Client: An exposed tryptophan, just ahead of the active-site cysteines, marks the site on my target, an archaeal thioredoxin. The binder is a nanobody.

The target sequence: MLIGWGRSSVLGGILGKVVDTGDTDFELTTKSDEWVLADFWAPWCGPCRMVAPVLSQIAEEREITIAKVNTDVNPLTSGRFSIRGIPALILFRDGEVVDRMTGAMPKQSMDSWLDKHMS

The starting nanobody: QVQLVESGGGLVQAGGSLRLSCAASGFTSGTVAVAWFRRAPGKEREFVAAINLRDDKTFYTDSVKGRFTISRDHAKNTVSLQMNSLRPEDTAVYYCAAGVLNSDGSIEIFYWGQGTRVTVSA

Modelled complex:
């Protein structure tokens, strides 16, 4: 029986995932997993580009979905959460907002922030 | 601090060109991006183009790629939007906006111009 090998290969040692989401499916995305971290970003935003690889690493290390929302093309979602400064991060548990923060931060700081809620 | 004045709007026939200009009284060291947005009658404001002031990289919404060019004139401290091959659906009020780096490392679009009207007749 190859069940364990196949399942491990599908997950690839990655506990979470990174998805693109927005005005058509954001609410469903936040309800699809226990922990969802929404990342509001735009291509012209330098700090957003610095945060992206940190979020990818977090998705490898935690059972969390990183839900990326490009604010340039998702005005309804951005407006719903009153996004002003980017990057903006909103942590959801079972579809409900748990906490939020704005700005770029190093991985260690982001891990500490997540640990306050996910531990 | 940042004061934005748009100019260059007007009436033009389809296929024509206009050049919009955004003059700032002084982009401060905190200003890190300049963008153009537009609002057509009855629609929400939408992103058109942006330039990152740190690396001069430019970004465009899909509907204007290849037709519009955003550029920066360091000597005049202006950002311009060259609009070529204009179509009636480009009719809108065009706003210049400045993105400011906040102390928390986020960028916020905080300063908006008054807008300049562009009308493209069929």
């Amino acid at each position: 029986m190859l069940i364990g090998w196949g399942r491990s290969s599908v997950l690839g040692g990655i506990l979470g995932k990174v998805v693109d989401t927005g005005d058509t499916d954001f609410e469903l995305t936040t309800k699809s997993d226990e922990w969802v971290l929404a990342d509001f970003w735009a291509p012209w935003c330098g700090p957003c580009r610095m945060v992206a690889p940190v979020l990818s690493q977090i998705a490898e290390e935690r059972e969390i979905t990183i839900a990326k929302v490009n604010t340039d093309v998702n005005p309804l979602t951005s407006g719903r959460f009153s996004i002003r400064g980017i990057p903006a991060l909103i942590l959801f548990r079972d579809g409900e907002v748990v906490d939020r923060m704005t700005g770029a931060m190093p991985k260690q700081s982001m891990d500490s922030w997540l640990d306050k809620h996910m531990s | 601090q940042v004061q934005l004045v748009e100019s260059g709007g007007g009436l033009v026939q389809a296929g024509g060109s206009l050049r919009l200009s955004c003059a700032a009284s002084g982009f401060t060291s905190g200003t890190v991006a300049v963008a153009w947005f537009r609002r057509a009658p009855g629609k929400e404001r939408e992103f058109v183009a942006a330039i990152n002031l740190r690396d001069d990289k430019t970004f465009y919404t899909d509907s204007v790629k290849g037709r519009f060019t955003i550029s920066r004139d360091h000597a005049k401290n202006t950002v311009s939007l060259q609009m070529n091959s204009l179509r009636p659906e480009d009719t809108a009020v065009y706003y210049c906006a400045a993105g400011v780096l906040n102390s928390d490392g986020s960028i916020e679009i905080f300063y908006w111009g008054q807008g300049t009207r562009v009308t493209v007749s069929a």

Consultant: Every structure and binding outcome here is a computed prediction, not a measurement. Numbering runs sequentially along each chain, without an antibody scheme.

That tryptophan is target W44, and binder residues A33, F47, A50, F59, I107 and I109 gather around it. The binder's CDR3 loop also runs along target R84, G85 and I86, while CDR2 lies near target R49.

Client: Does the I109F variant outperform the starting design at binding?

Consultant: Yes, it is predicted to outperform it by a wide margin, and it becomes the current lead. This CDR3 residue rests against target W44 before and after, and an aromatic ring plausibly fits the broad indole better than isoleucine does. Binder E44, in the framework, also gains contact with target L76, while binder A33 loses touch with W44 and binder N52 loses its hydrogen bond to the W44 backbone.

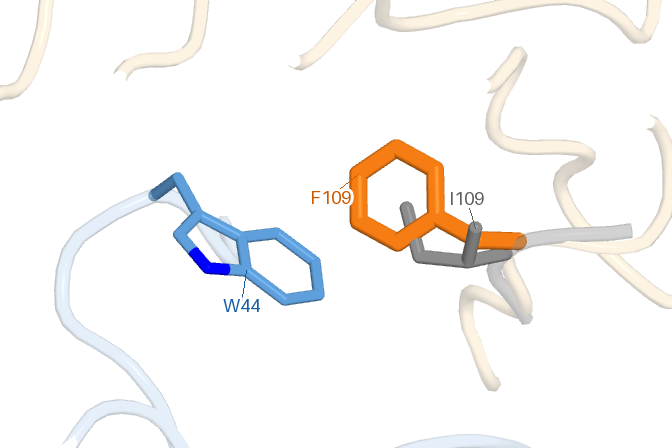
I109F beside target W44, with the old side chain in gray, the new one in orange and the target in blue. In every panel, a dashed line is a polar contact in that particular model; the text follows the consensus of the predictions, so the two can differ.

Client: Suppose someone swaps in G105V. Would that be an upgrade for binding?

Consultant: No, a large predicted downgrade, so the lead stands. This CDR3 glycine only grazes target P47, I86, P87, G103 and A104. The valine variant cannot be placed reliably on the target, leaving no new contacts to explain the loss.

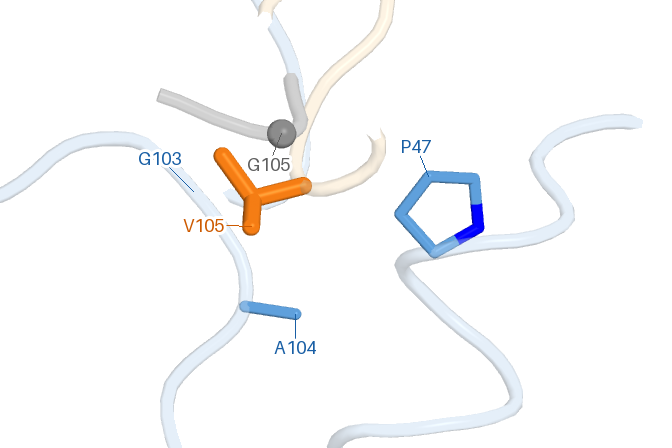
G105V with target P47, G103 and A104.

Client: True or false: the I107W variant would outperform the current lead.

Consultant: False, it is expected to underperform, and I107 stays. That CDR3 isoleucine sits against target W44, C45 and P47 and shares a backbone hydrogen bond with target I86. Tryptophan keeps all of this and adds target G46, so I infer that its bulk fits awkwardly against the active-site loop despite the extra contact.

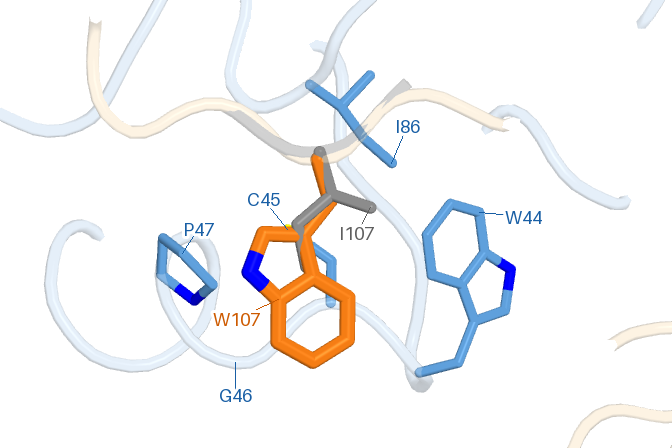
I107W with target W44, C45, G46, P47 and I86.

Client: Tell me whether K57E affects how the nanobody binds.

Consultant: It seems to: predicted binding improves, and the mutation is kept. In the lead, this CDR2 lysine has no stable partner, whereas glutamate forms a salt bridge with target R49. Replacing a positive charge with a negative one near that arginine is the likely benefit.

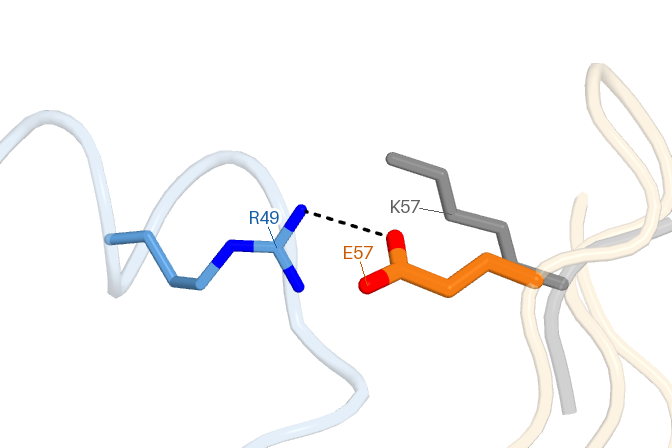
K57E with target R49.

Client: Does a variant with both G30S and G105L outperform the current lead?

Consultant: Yes, it does in the predictions, and both mutations carry forward. Binder position 30, in CDR1, has no lasting target contact either way. At 105, leucine settles against target A104, which glycine only brushes. That added nonpolar contact may help, but this round cannot separate the two mutations, and the contacts don't explain why G105V fares so differently.

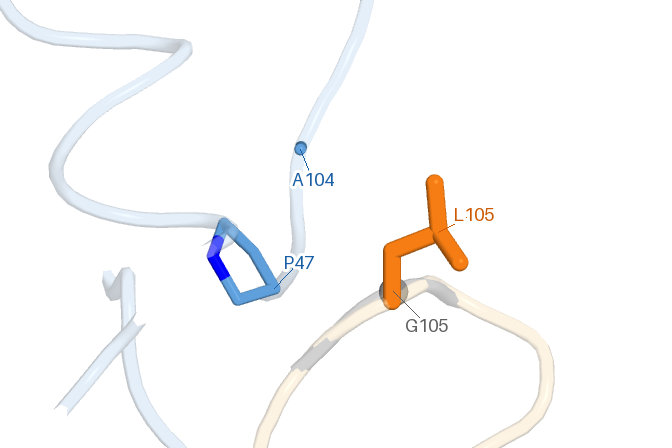
G105L with target P47 and A104.

Client: Suppose I107V goes in. Is that an upgrade?

Consultant: No, more of a wash in modelled binding, so isoleucine stays. Both residues touch target W44 and P47 and hold the backbone bond to target I86, which suggests that the smaller branched side chain is enough. Nearby, the backbone bond to target A104 passes from binder D104 to binder L105, and D104 loses contact with target G103.

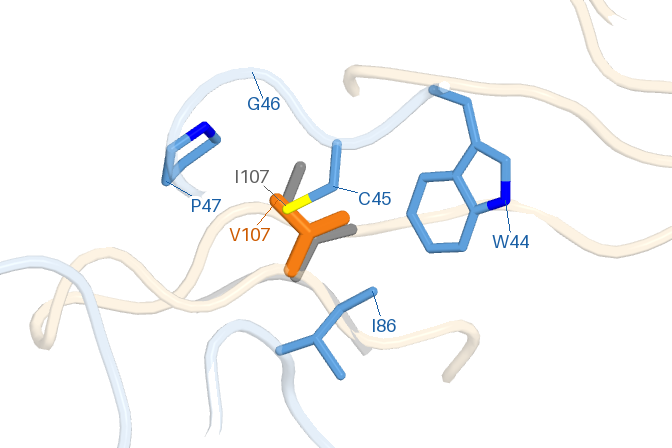
I107V with target W44, C45, G46, P47 and I86.

Client: True or false: S106L would beat the current lead at binding.

Consultant: False, it is predicted to fall far behind, and serine is retained. This CDR3 serine lies against target G85 and I86. Leucine also reaches target T102 and G103, while binder D104 loses G103 and binder L105 gains target P47. A bulky nonpolar group may unsettle the way the loop lies here, though the contacts alone don't account for so large a drop.

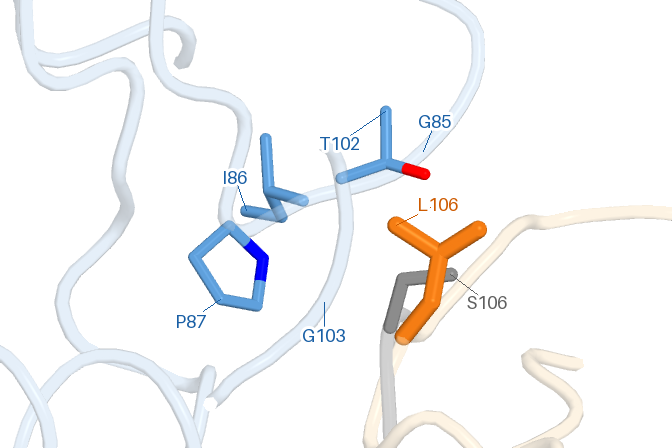
S106L with target G85, I86, P87, T102 and G103.

Client: Tell me whether L101Q affects binding.

Consultant: It doesn't appear to in the predictions, so the lead is unchanged. Leucine and glutamine at this CDR3 position both just skim target P47, although binder L105 picks up contact with that proline. Position 101 is probably too peripheral for the change in polarity to matter.

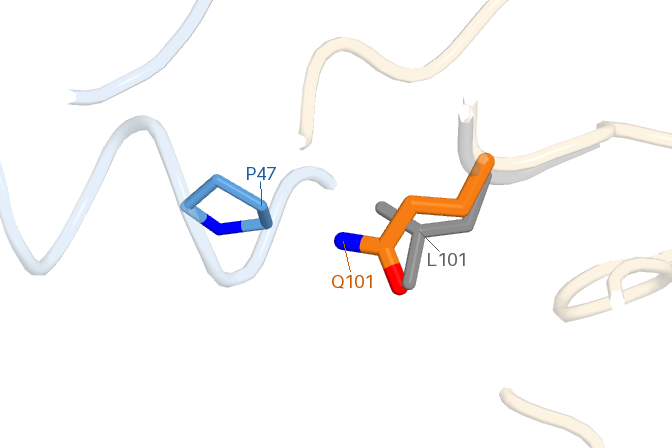
L101Q with target P47.

Client: Does D104N together with F109V outperform the current lead?

Consultant: No, its computed binding is far weaker, and the pair is set aside. Binder D104, in CDR3, leans on target T102 and G103. Asparagine instead hydrogen-bonds to the T102 backbone, keeping the backbone bond to target A104. Binder L105 gains its own backbone bond to A104, and binder S106 loses target I86.

At binder position 109, valine still meets target W44, but with less surface to offer than phenylalanine. Losing the ring is a plausible cause, though this round isolates neither mutation.

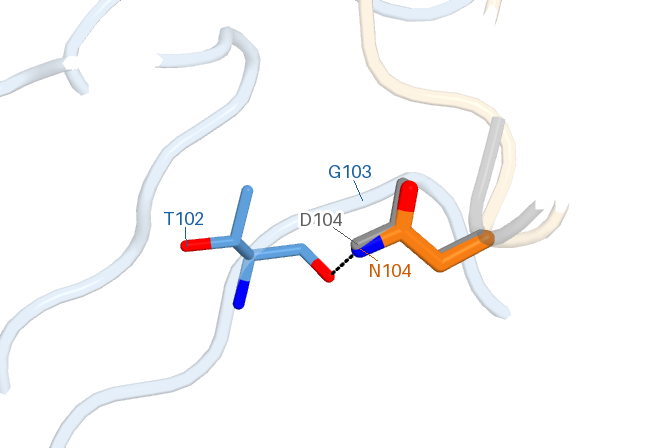
D104N with target T102 and G103.

Client: Suppose someone combines A33L, D104N and F110D. Would that be an upgrade?

Consultant: Yes, a predicted upgrade, and all three enter the current lead. In CDR1, leucine at 33 reaches target W44, where alanine has no stable contact. Binder position 110, in CDR3, has no steady partner before or after. Binder N104 again bonds to the backbones of target T102 and A104, with the same shifts at binder L105 and S106.

Covering more of W44 is a reasonable explanation, but the gain belongs to the trio. Since D104N appears here too, suspicion for the previous round's loss leans toward F109V.

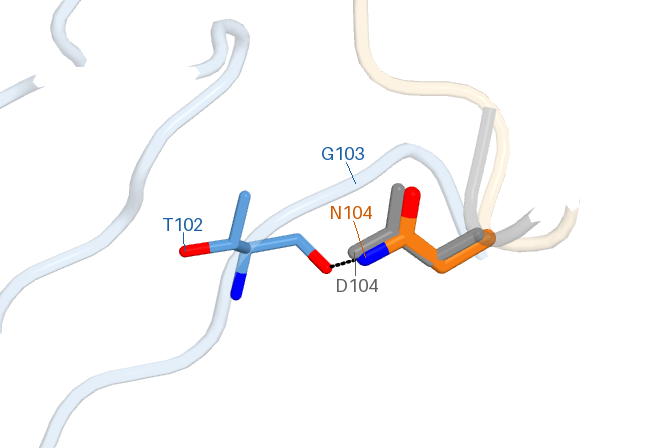
D104N beside target T102 and G103.

Client: True or false: the L105V variant would outperform the current lead.

Consultant: False, the two are expected to tie, and leucine stays. Valine keeps both the packing and the backbone bond with target A104 and adds target P47, while binder N104 loses its bond to A104. Valine is therefore tolerated in this lead, so the poor G105V result probably depends on the surrounding sequence.

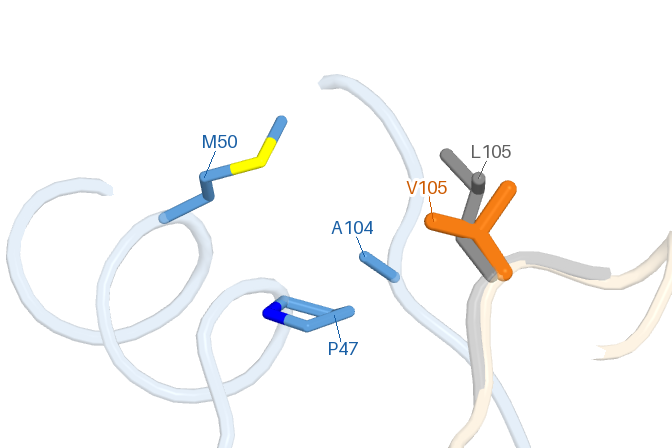
L105V with target P47, M50 and A104.

Client: Tell me whether L105Y changes how the nanobody binds.

Consultant: It doesn't appear to, as modelled, and it isn't adopted. Like leucine, tyrosine lies against target A104 and bonds to its backbone. The ring finds no additional partner, which may be why its size brings nothing.

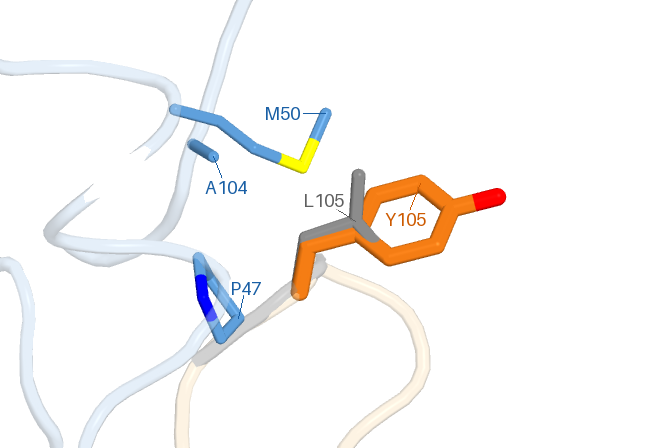
L105Y with target P47, M50 and A104.

Client: Does the variant with L33V, F59Y and S106N outperform the current lead?

Consultant: No, they are predicted to perform alike, so none is kept. Binder V33 still touches target W44, and tyrosine at CDR2 position 59 covers target P43 and W44 as phenylalanine does. Binder N106 keeps target G85 and adds T102. Elsewhere, binder I107 gains target C45, but binder E57 loses its salt bridge to target R49, and binder N104 its bond to target A104. Each mutation may be mild, or gains and losses may cancel.

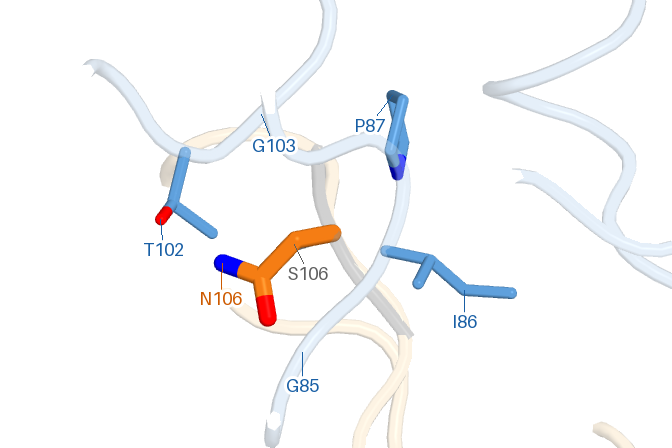
S106N with target G85, I86, P87, T102 and G103.

Client: Suppose someone swaps in L105K. Is that an upgrade?

Consultant: No, the predictions make it a wash, and the lead holds. Lysine still rests on target A104, perhaps through the hydrocarbon part of its side chain, but lacks leucine's backbone bond to it. That bond seems dispensable here.

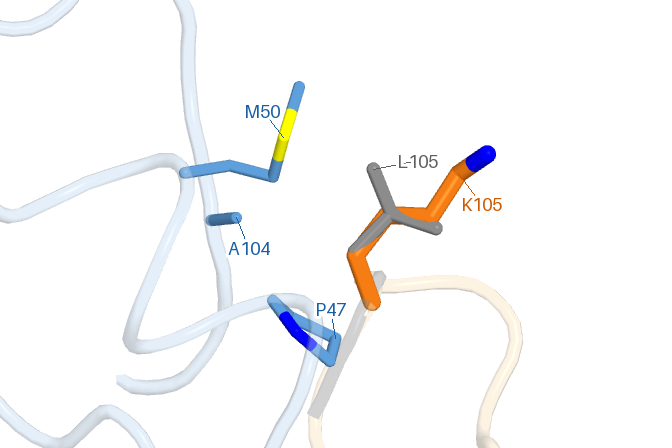
L105K with target P47, M50 and A104.

Client: True or false: L105N would outperform the current lead.

Consultant: False, computed binding is level, so leucine remains. Asparagine preserves both the contact and the backbone bond with target A104. Since a small polar residue serves as well, this position apparently has little need for a hydrophobic side chain.

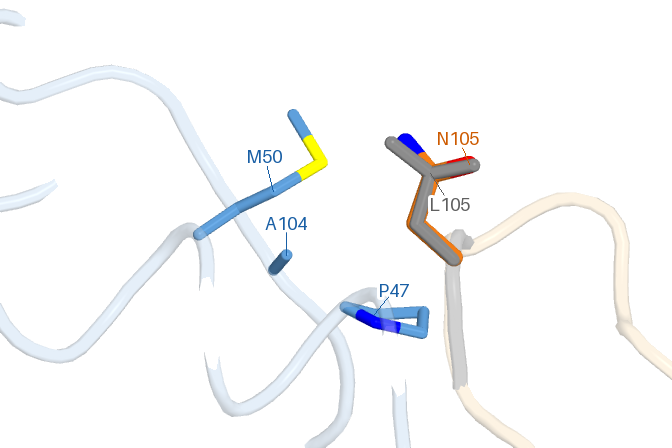
L105N with target P47, M50 and A104.

Client: Tell me whether N104D with L105Y affects binding.

Consultant: The pair doesn't appear to move predicted binding, and the lead stays. Binder D104 keeps the backbone bond to target A104 but lacks asparagine's bond to target T102. Binder Y105 touches target P47 and A104, without leucine's backbone bond. Because L105Y alone also ties, aspartate and asparagine look interchangeable at 104, at least beside tyrosine.

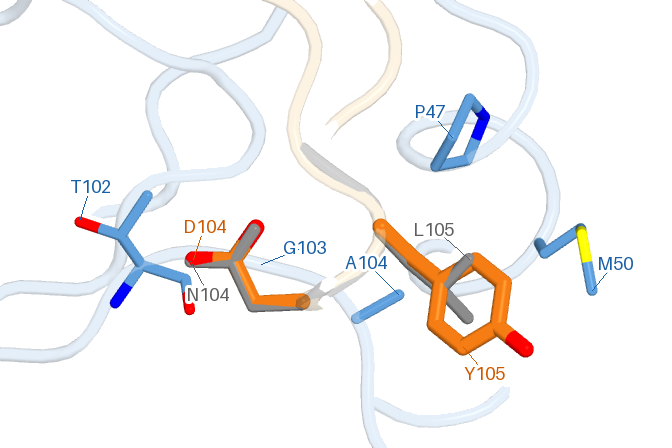
N104D and L105Y with target P47, M50, T102, G103 and A104.

Client: Which design ranks highest overall?

Consultant: The one carrying G30S, A33L, K57E, D104N, G105L, I109F and F110D. Its predicted binding is far better than the starting design's, and its interface is modelled with confidence.

Its sequence: QVQLVESGGGLVQAGGSLRLSCAASGFTSSTVLVAWFRRAPGKEREFVAAINLRDDETFYTDSVKGRFTISRDHAKNTVSLQMNSLRPEDTAVYYCAAGVLNSNLSIEFDYWGQGTRVTVSA

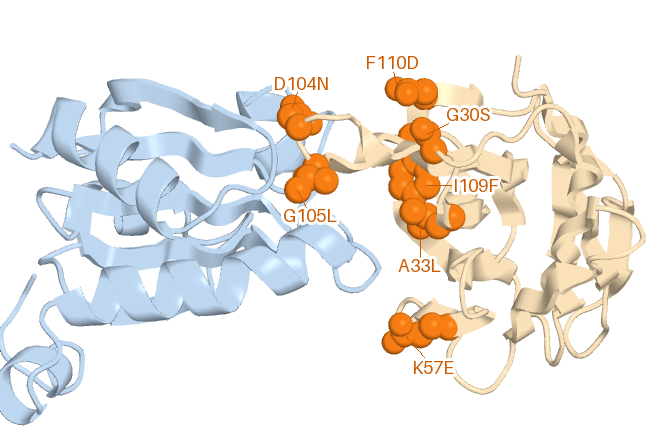
The whole final complex, with the target in pale blue, the binder in pale orange and the side chains that differ from the start as orange spheres.

Client: What does this target want from a binder?

Consultant: The predictions favor a nonpolar cradle around target W44, built from binder L33, F47, A50, F59, I107 and F109. The clearest gain comes from phenylalanine at 109. They also favor glutamate over lysine at binder position 57, facing target R49.

Along CDR3, position 107 suits isoleucine or valine, with its backbone bonded to target I86. Position 106, against target G85, suits serine and may accept asparagine. Binder positions 104 and 105 meet target A104 partly through their backbones, which may explain their tolerance: in the best design, valine, tyrosine, lysine and asparagine all match leucine at 105.

The predictions argue against tryptophan at 107, leucine at 106 and, less certainly, valine at 109. The first two both touch more of the target yet are expected to bind less well, so avoid adding bulk merely to gain contacts.